# Editing a nanobody against a LexA repressor DNA-binding domain-containing protein

The target is a bacterial LexA repressor DNA-binding domain-containing protein.

Target sequence: MDPLTEKQAACLQAIKTFHRIHGYAPSQSDLMRALGRNHKRSIQQTLAILKRKGAVDWAPGVARSIRAID

Starting nanobody, numbered sequentially: QVQLVESGGGLVQAGGSLRLACIASGRTSSINAMAWFRQAPGKEREFVAAIRLSDGSTYYGESVKGRFTISRDNAKNTVYLQMNRLKPEDTAVYFCAALRFWFPDYVDEELVDFWGQGTQVTVSS

The two are predicted to dock like this:
Amino acid sequence: MDPLTEKQAACLQAIKTFHRIHGYAPSQSDLMRALGRNHKRSIQQTLAILKRKGAVDWAPGVARSIRAID
Amino acid sequence: QVQLVESGGGLVQAGGSLRLACIASGRTSSINAMAWFRQAPGKEREFVAAIRLSDGSTYYGESVKGRFTISRDNAKNTVYLQMNRLKPEDTAVYFCAALRFWFPDYVDEELVDFWGQGTQVTVSS
């Protein structure tokens, strides 16, 4: 797996931490607020990169389905 | 790595004011929030204030709301804590904190990625 940038690693850790704290997956809006992103496309691009690198996955069309892959 | 250096602590009489500063250096590009925590003798470290670096939104612990103001200077990688109407119960070591991500509805020191060394604030009656 290609290494993560610091921003990509922060997003992955935010996904994991949100799950641990709340017991359900974060929305894209939850991640935008947590990471200080002002535009939805910014978080969508980071998530696409994380999925391409094998760090996360989700079910297309299913809300709150983002999961970190161990 | 990120280094945080606090300054501005000291001894002050009740009712007085004090301004703390925290300068961040190093690999700061992944830092999205900065915060102040404090620890009084014999107590757990508690949240004081935070600022989201992306938009400047501020958050305060209930015990300091209305008396303390967190702010930032983007050009200097510095955050400040203006502490007004100080009380003896504000006596504590104040720690600067940096976070890669921030959840406003969950405030816990476990989320802090980098800590400063702390600065003592003592409020005499």

All structures and outcomes here are computed predictions about the interface, not measurements.

## Round 1: p.Arg27Met + p.Ser54Asn + p.Glu109Pro

Problem: What happens when CDR1 and CDR3 each lose a charge and CDR2 gains an amide?

Solution: Predicted affinity rises, and this design becomes the template for further edits. Where Ser54 only rests against target Gly36, Asn54 adds hydrogen bonds to that residue's backbone and to target Asn38. These may outweigh losing Arg27's salt bridge to target Glu6, though no edit is isolated. Neither Met27 nor Pro109 steadily touches the target.

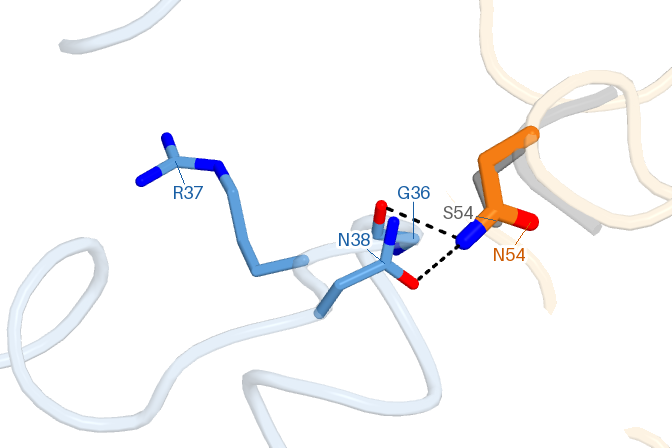
The p.Ser54Asn edit, old side chain gray and new orange, with target Gly36, Arg37 and Asn38 in blue. Here and below, any dashes link polar atoms that lie close in one sampled model; the text counts only contacts that most of the models share.

## Round 2: p.Phe103Leu

Problem: Can leucine replace an aromatic ring in CDR3?

Solution: The variant is predicted to bind far worse. Phe103 nestles against target Ala14, Thr17, Phe18, Ile21 and Ala34, a largely hydrophobic helical surface. With leucine, the nanobody cannot be placed reliably, suggesting that this patch needs the broad ring.

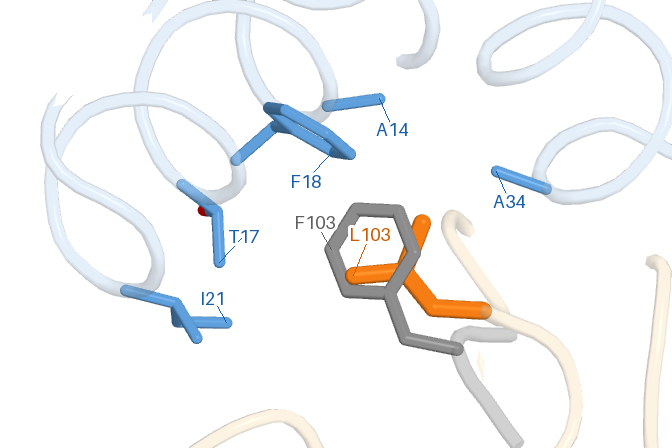
The p.Phe103Leu edit overlaid on the template's pose, near target Phe18 and Ile21.

## Round 3: p.Ser29Pro + p.Arg52His + p.Arg100Tyr

Problem: What if CDR1 gains a proline while rings replace arginines in CDR2 and CDR3?

Solution: Predicted affinity falls sharply, and no dependable complex emerges. In the template, Ser29 and Arg52 only graze the target, whereas Arg100 lies against target Ala10 and Gln13. That makes position 100 a suspect, without clearing the others.

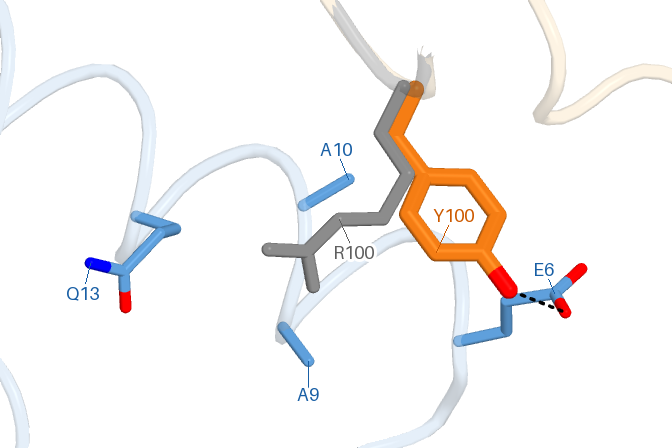
The p.Arg100Tyr edit beside target Ala10 and Gln13.

## Round 4: p.Arg100Tyr + p.Trp102Phe + p.Leu111Phe

Problem: How does CDR3 fare with a different set of aromatics?

Solution: The combination is predicted to be very harmful. It alters Arg100, Trp102, whose backbone hydrogen-bonds to that of target Ala34, and Leu111, which touches target Thr17. The new arrangement is too uncertain to show which change matters.

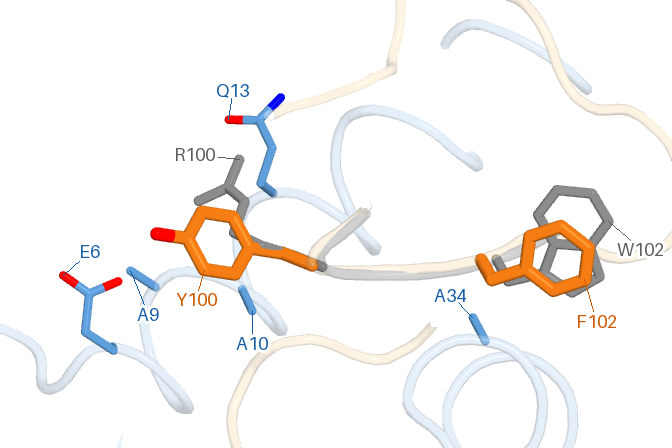
An overlay of p.Arg100Tyr + p.Trp102Phe on the template's pose, near target Ala10, Gln13 and Ala34.

## Round 5: p.Asn54Tyr + p.Phe101Leu + p.Tyr106Asp

Problem: What if CDR2 gains a ring and CDR3 gives up two?

Solution: This is predicted to diminish binding greatly, leaving the new contacts unclear. Phe101 spans target Gln13, Ala14, Thr17 and Ala34, and Tyr106 covers target Ile21. Shrinking one and charging the other plausibly weakens hydrophobic packing, while Asn54's hydrogen-bonding amide also disappears.

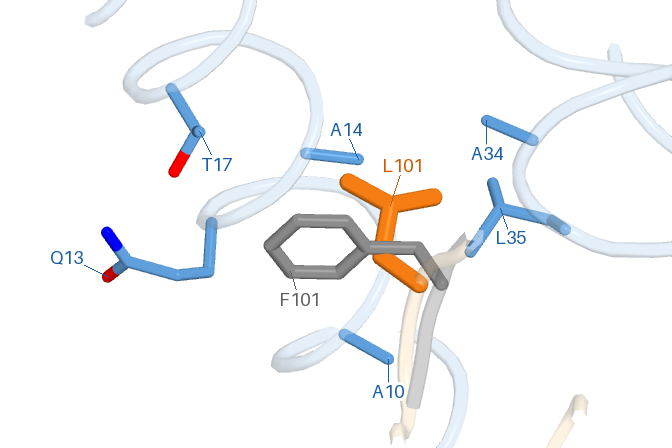
The p.Phe101Leu edit laid onto the template's pose, near target Ala14, Thr17 and Ala34.

## Round 6: p.Ser30Thr + p.Asn54Tyr + p.Leu111Gln

Problem: How does that CDR2 tyrosine combine with threonine in CDR1 and glutamine in CDR3?

Solution: Predicted affinity falls steeply. Thr30 gains a hydrogen bond to target Glu6, and Tyr54 keeps one to target Asn38. However, Tyr54 loses the bond to target Gly36's backbone, and polar Gln111 loses leucine's contact with target Thr17. These losses may outweigh the gain.

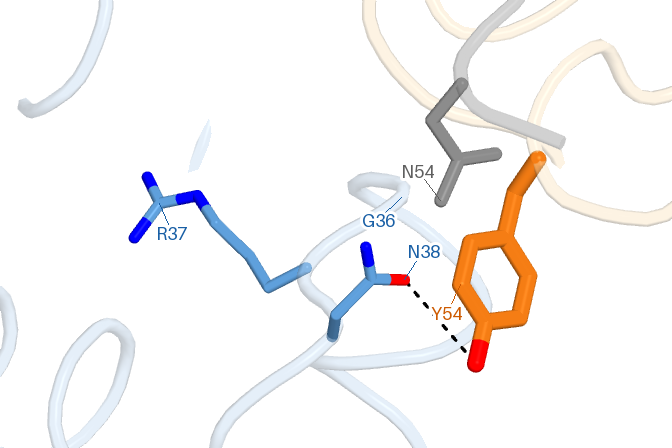
The p.Asn54Tyr edit beside target Gly36, Arg37 and Asn38.

## Round 7: p.Ser29Tyr + p.Asp105His + p.Glu110Tyr

Problem: What do rings do in place of a CDR1 serine and two CDR3 acids?

Solution: The design is predicted to bind much worse, with no trustworthy placement. In the template, Asp105 hydrogen-bonds to target His22, while Ser29 and Glu110 brush target Lys7 and Arg20, respectively. Added bulk or lost negative charge could be responsible.

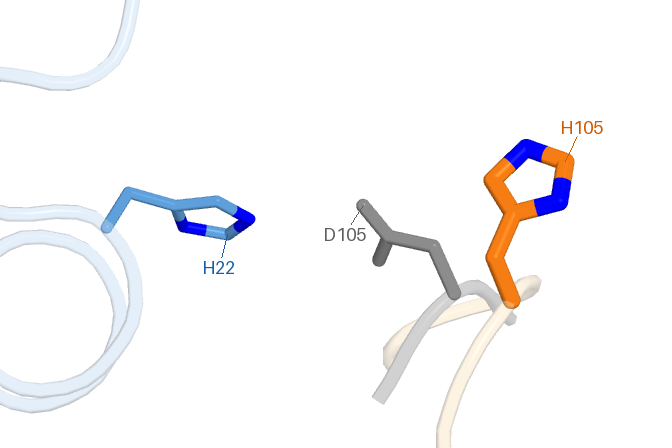
An overlay of p.Asp105His on the template's pose, beside target His22.

## Round 8: p.Ser29Val + p.Arg52Ser + p.Arg100Trp

Problem: What about valine in CDR1, serine in CDR2 and tryptophan in CDR3?

Solution: Together they are predicted to be very harmful, and the complex is unresolved. Rigid tryptophan may fit poorly where flexible Arg100 follows the target helix at Ala10 and Gln13, but the accompanying edits could contribute.

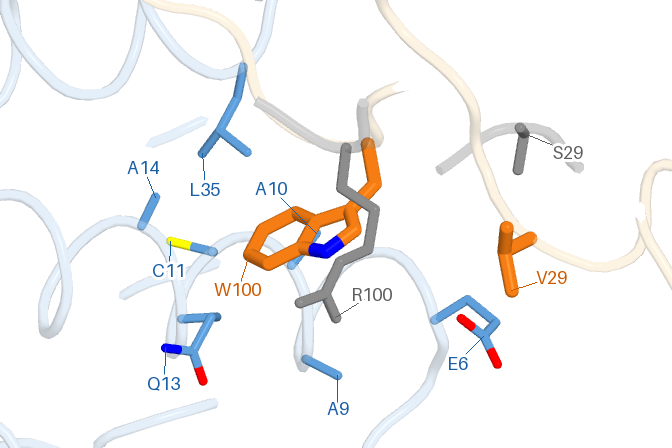
The p.Arg100Trp + p.Ser29Val edits laid onto the template's pose, near target Glu6, Ala10 and Gln13.

## Round 9: p.Arg100Leu + p.Phe101Leu + p.Leu111Ile

Problem: Do branched aliphatic side chains suit these CDR3 positions?

Solution: Predicted affinity falls a long way, with no convincing fit. All three original residues touch the target helix between Ala10 and Thr17. The replacements are hydrophobic, so greasiness alone seems insufficient there.

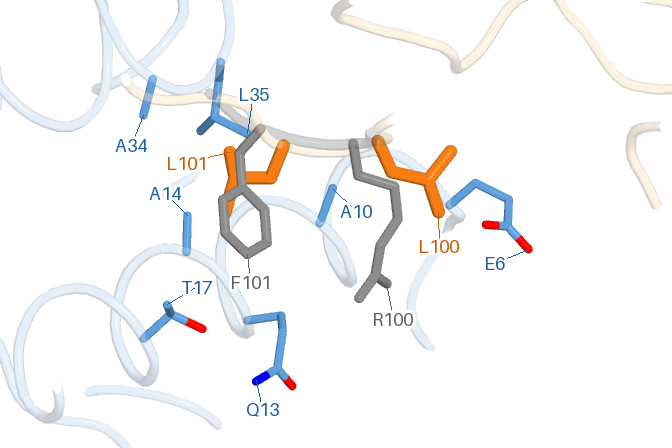
An overlay of p.Phe101Leu + p.Arg100Leu on the template's pose, near target Ala10, Gln13 and Thr17.

## Round 10: p.Trp102Phe

Problem: What does a smaller aromatic at this CDR3 position do alone?

Solution: It is predicted to boost binding, and joins the template. Phe102 keeps the backbone hydrogen bond to target Ala34, which requires no particular side chain. The unchanged contact does not explain the gain, but the result points to the other edits as round 4's likelier problem.

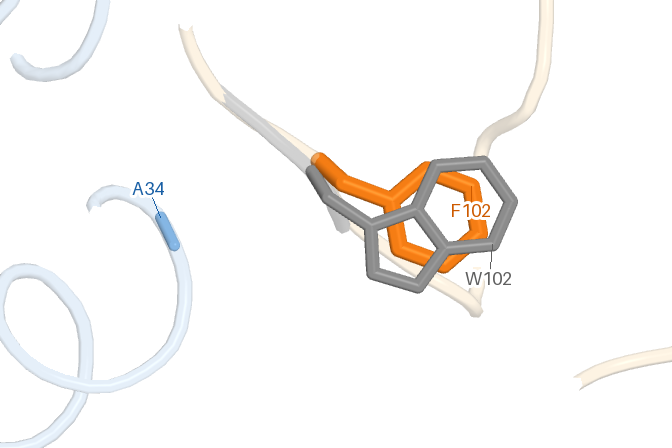
The p.Trp102Phe edit beside target Ala34.

## Round 11: p.Asn32Ser + p.Phe101Glu + p.Phe103Tyr

Problem: What if a CDR1 side chain shortens and CDR3 becomes more polar?

Solution: The variant is predicted to bind far worse, and its position is uncertain. Replacing Phe101 and Phe103 brings a charge and a hydroxyl to a mostly nonpolar patch, where burying them is probably costly. Asn32's hydrogen bond to target Leu35's backbone may also suffer.

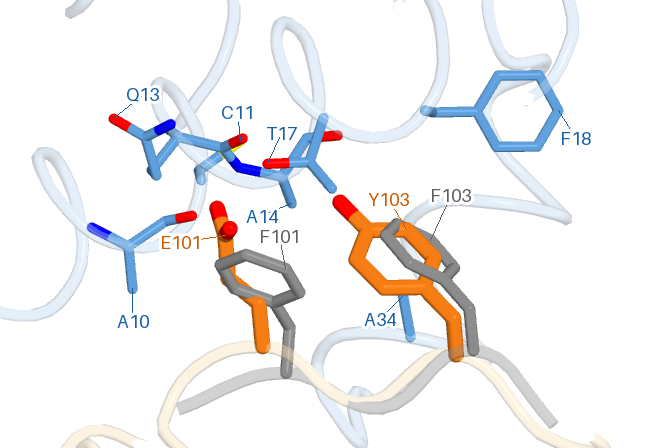
The p.Phe103Tyr + p.Phe101Glu edits overlaid on the template's pose, near target Ala14, Thr17 and Phe18.

## Round 12: p.Arg100Tyr

Problem: How does this CDR3 tyrosine fare by itself?

Solution: It is predicted to be very harmful. Arg100 leans on target Ala10, and with tyrosine no credible complex forms in the model. Arginine's flexibility or charge seems important, and this edit could account for rounds 3 and 4.

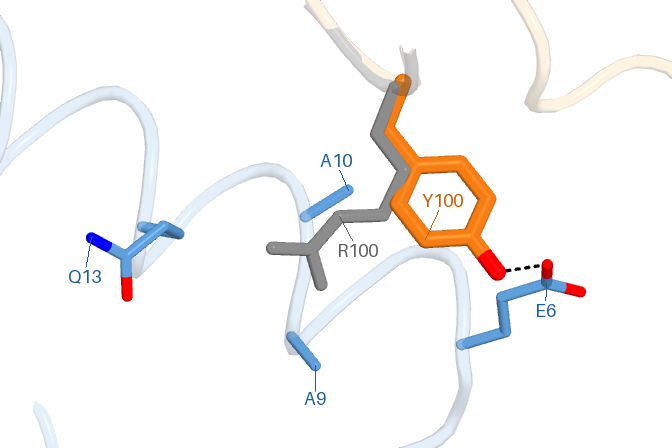
The p.Arg100Tyr edit with target Glu6, Ala9, Ala10 and Gln13.

## Round 13: p.Asn54His + p.Phe101Ser + p.Leu111Tyr

Problem: What follows from histidine in CDR2 with serine and tyrosine in CDR3?

Solution: Predicted affinity falls heavily, and the new contacts cannot be read. Tiny serine probably cannot fill Phe101's place between the target helices bearing Ala14 and Ala34. Asn54's hydrogen bonds and Leu111's packing are also at stake.

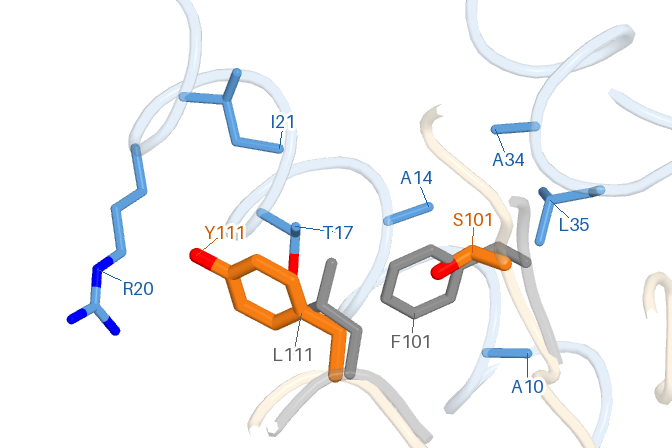
The p.Phe101Ser + p.Leu111Tyr edits near target Ala14, Thr17 and Arg20.

## Round 14: p.Phe103Leu

Problem: Does this leucine behave differently next to the binder's new Phe102?

Solution: Again it is predicted to diminish binding greatly, without a reliable placement. The same result on two templates strengthens the inference that the surface around target Phe18 and Ile21 needs Phe103's size and shape.

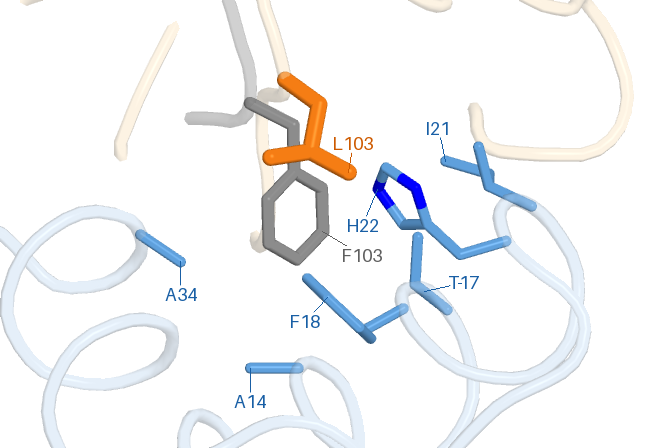
The p.Phe103Leu edit among target Ala14, Phe18 and Ile21.

## Round 15: p.Asn54Ser + p.Phe102Trp + p.Asp113Leu

Problem: What if two positions revert while a CDR3 acid becomes leucine?

Solution: The design is predicted to bind much worse, with no clear docking. Serine removes the amide that bonds to target Gly36 and Asn38. Yet the starting design docks with Ser54 and Trp102, so Asp113, despite lacking steady target contact, may matter indirectly.

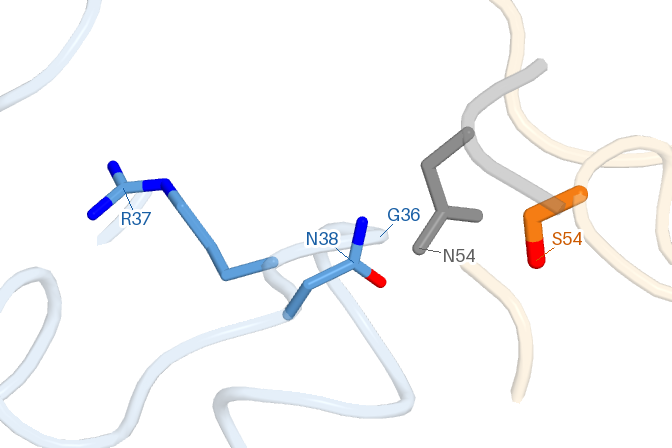
The p.Asn54Ser edit beside target Gly36, Arg37 and Asn38.

## Round 16: p.Asn54Leu

Problem: Can a similarly sized nonpolar residue replace this CDR2 asparagine?

Solution: Predicted affinity falls. Leu54 lies along the target loop at Gly36, Arg37 and Asn38 but makes neither of Asn54's hydrogen bonds. This loop appears to favor a polar partner over packing alone.

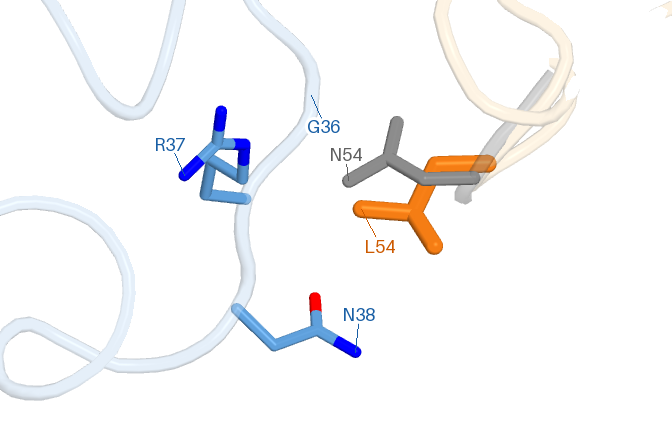
The p.Asn54Leu edit with target Gly36, Arg37 and Asn38.

## Round 17: p.Ala33Val + p.Arg52Phe + p.Ser57Arg

Problem: What about valine in CDR1, with phenylalanine and a relocated arginine in CDR2?

Solution: The combination is predicted to be helpful, and becomes the template. Arg57, where serine had no steady contact, takes over Arg52's hydrogen bond to the backbone of target Arg33. Phe52 spreads across target Arg33, Ala34 and Gly36, while binder Val33 makes no steady contact.

Asn54 loses its packing on target Gly36 and its bond to target Asn38, but keeps its bond to the Gly36 backbone. Broader packing at position 52 may explain the gain, though no edit is tested alone.

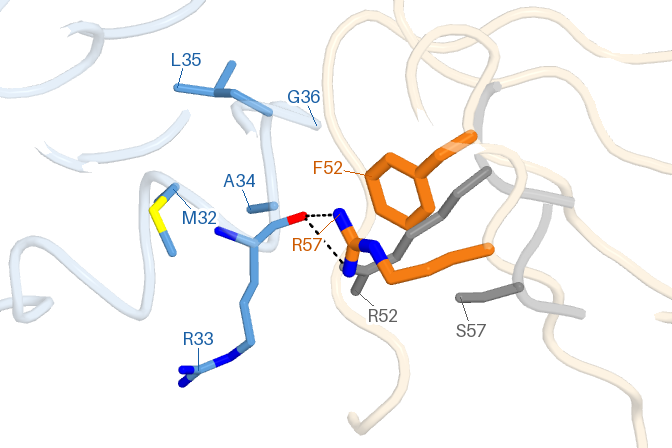
The p.Arg52Phe + p.Ser57Arg edits near target Arg33, Ala34 and Gly36.

## What this target wants from a binder

The best design comes from round 17 and is predicted to bind far better than the start, with a confidently modelled interface. It carries p.Arg27Met + p.Ala33Val + p.Arg52Phe + p.Ser54Asn + p.Ser57Arg + p.Trp102Phe + p.Glu109Pro.

Final sequence: QVQLVESGGGLVQAGGSLRLACIASGMTSSINVMAWFRQAPGKEREFVAAIFLNDGRTYYGESVKGRFTISRDNAKNTVYLQMNRLKPEDTAVYFCAALRFFFPDYVDPELVDFWGQGTQVTVSS

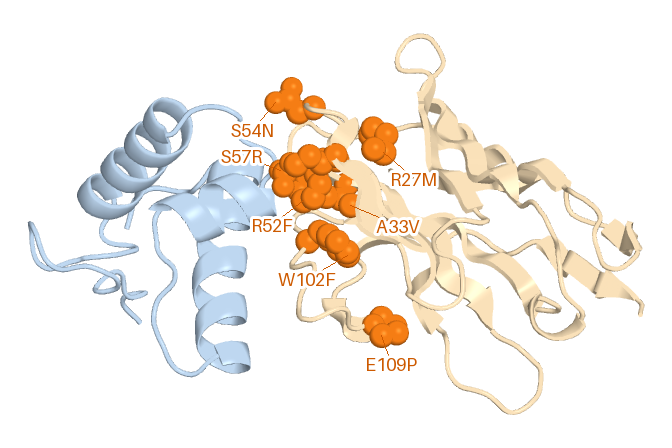
The final complex, target pale blue and binder pale orange, with side chains that differ from the start as orange spheres.

The predictions favor an aromatic CDR3 core, with Phe101 and Phe103 covering the helical surface around target Ala14, Thr17 and Ala34. Beside them, they prefer arginine to tyrosine at binder position 100 and phenylalanine to tryptophan at 102, while Tyr106 and Leu111 extend the packing.

In CDR2, they favor side chains that hydrogen-bond to the target's backbone, Asn54 to target Gly36 and Arg57 to target Arg33, with Phe52 packing alongside.

Single edits argue against tyrosine at binder position 100 and leucine at 54 or 103. Smaller or charged residues at 101 also look unfavorable in the predictions, although that evidence comes only from combined edits.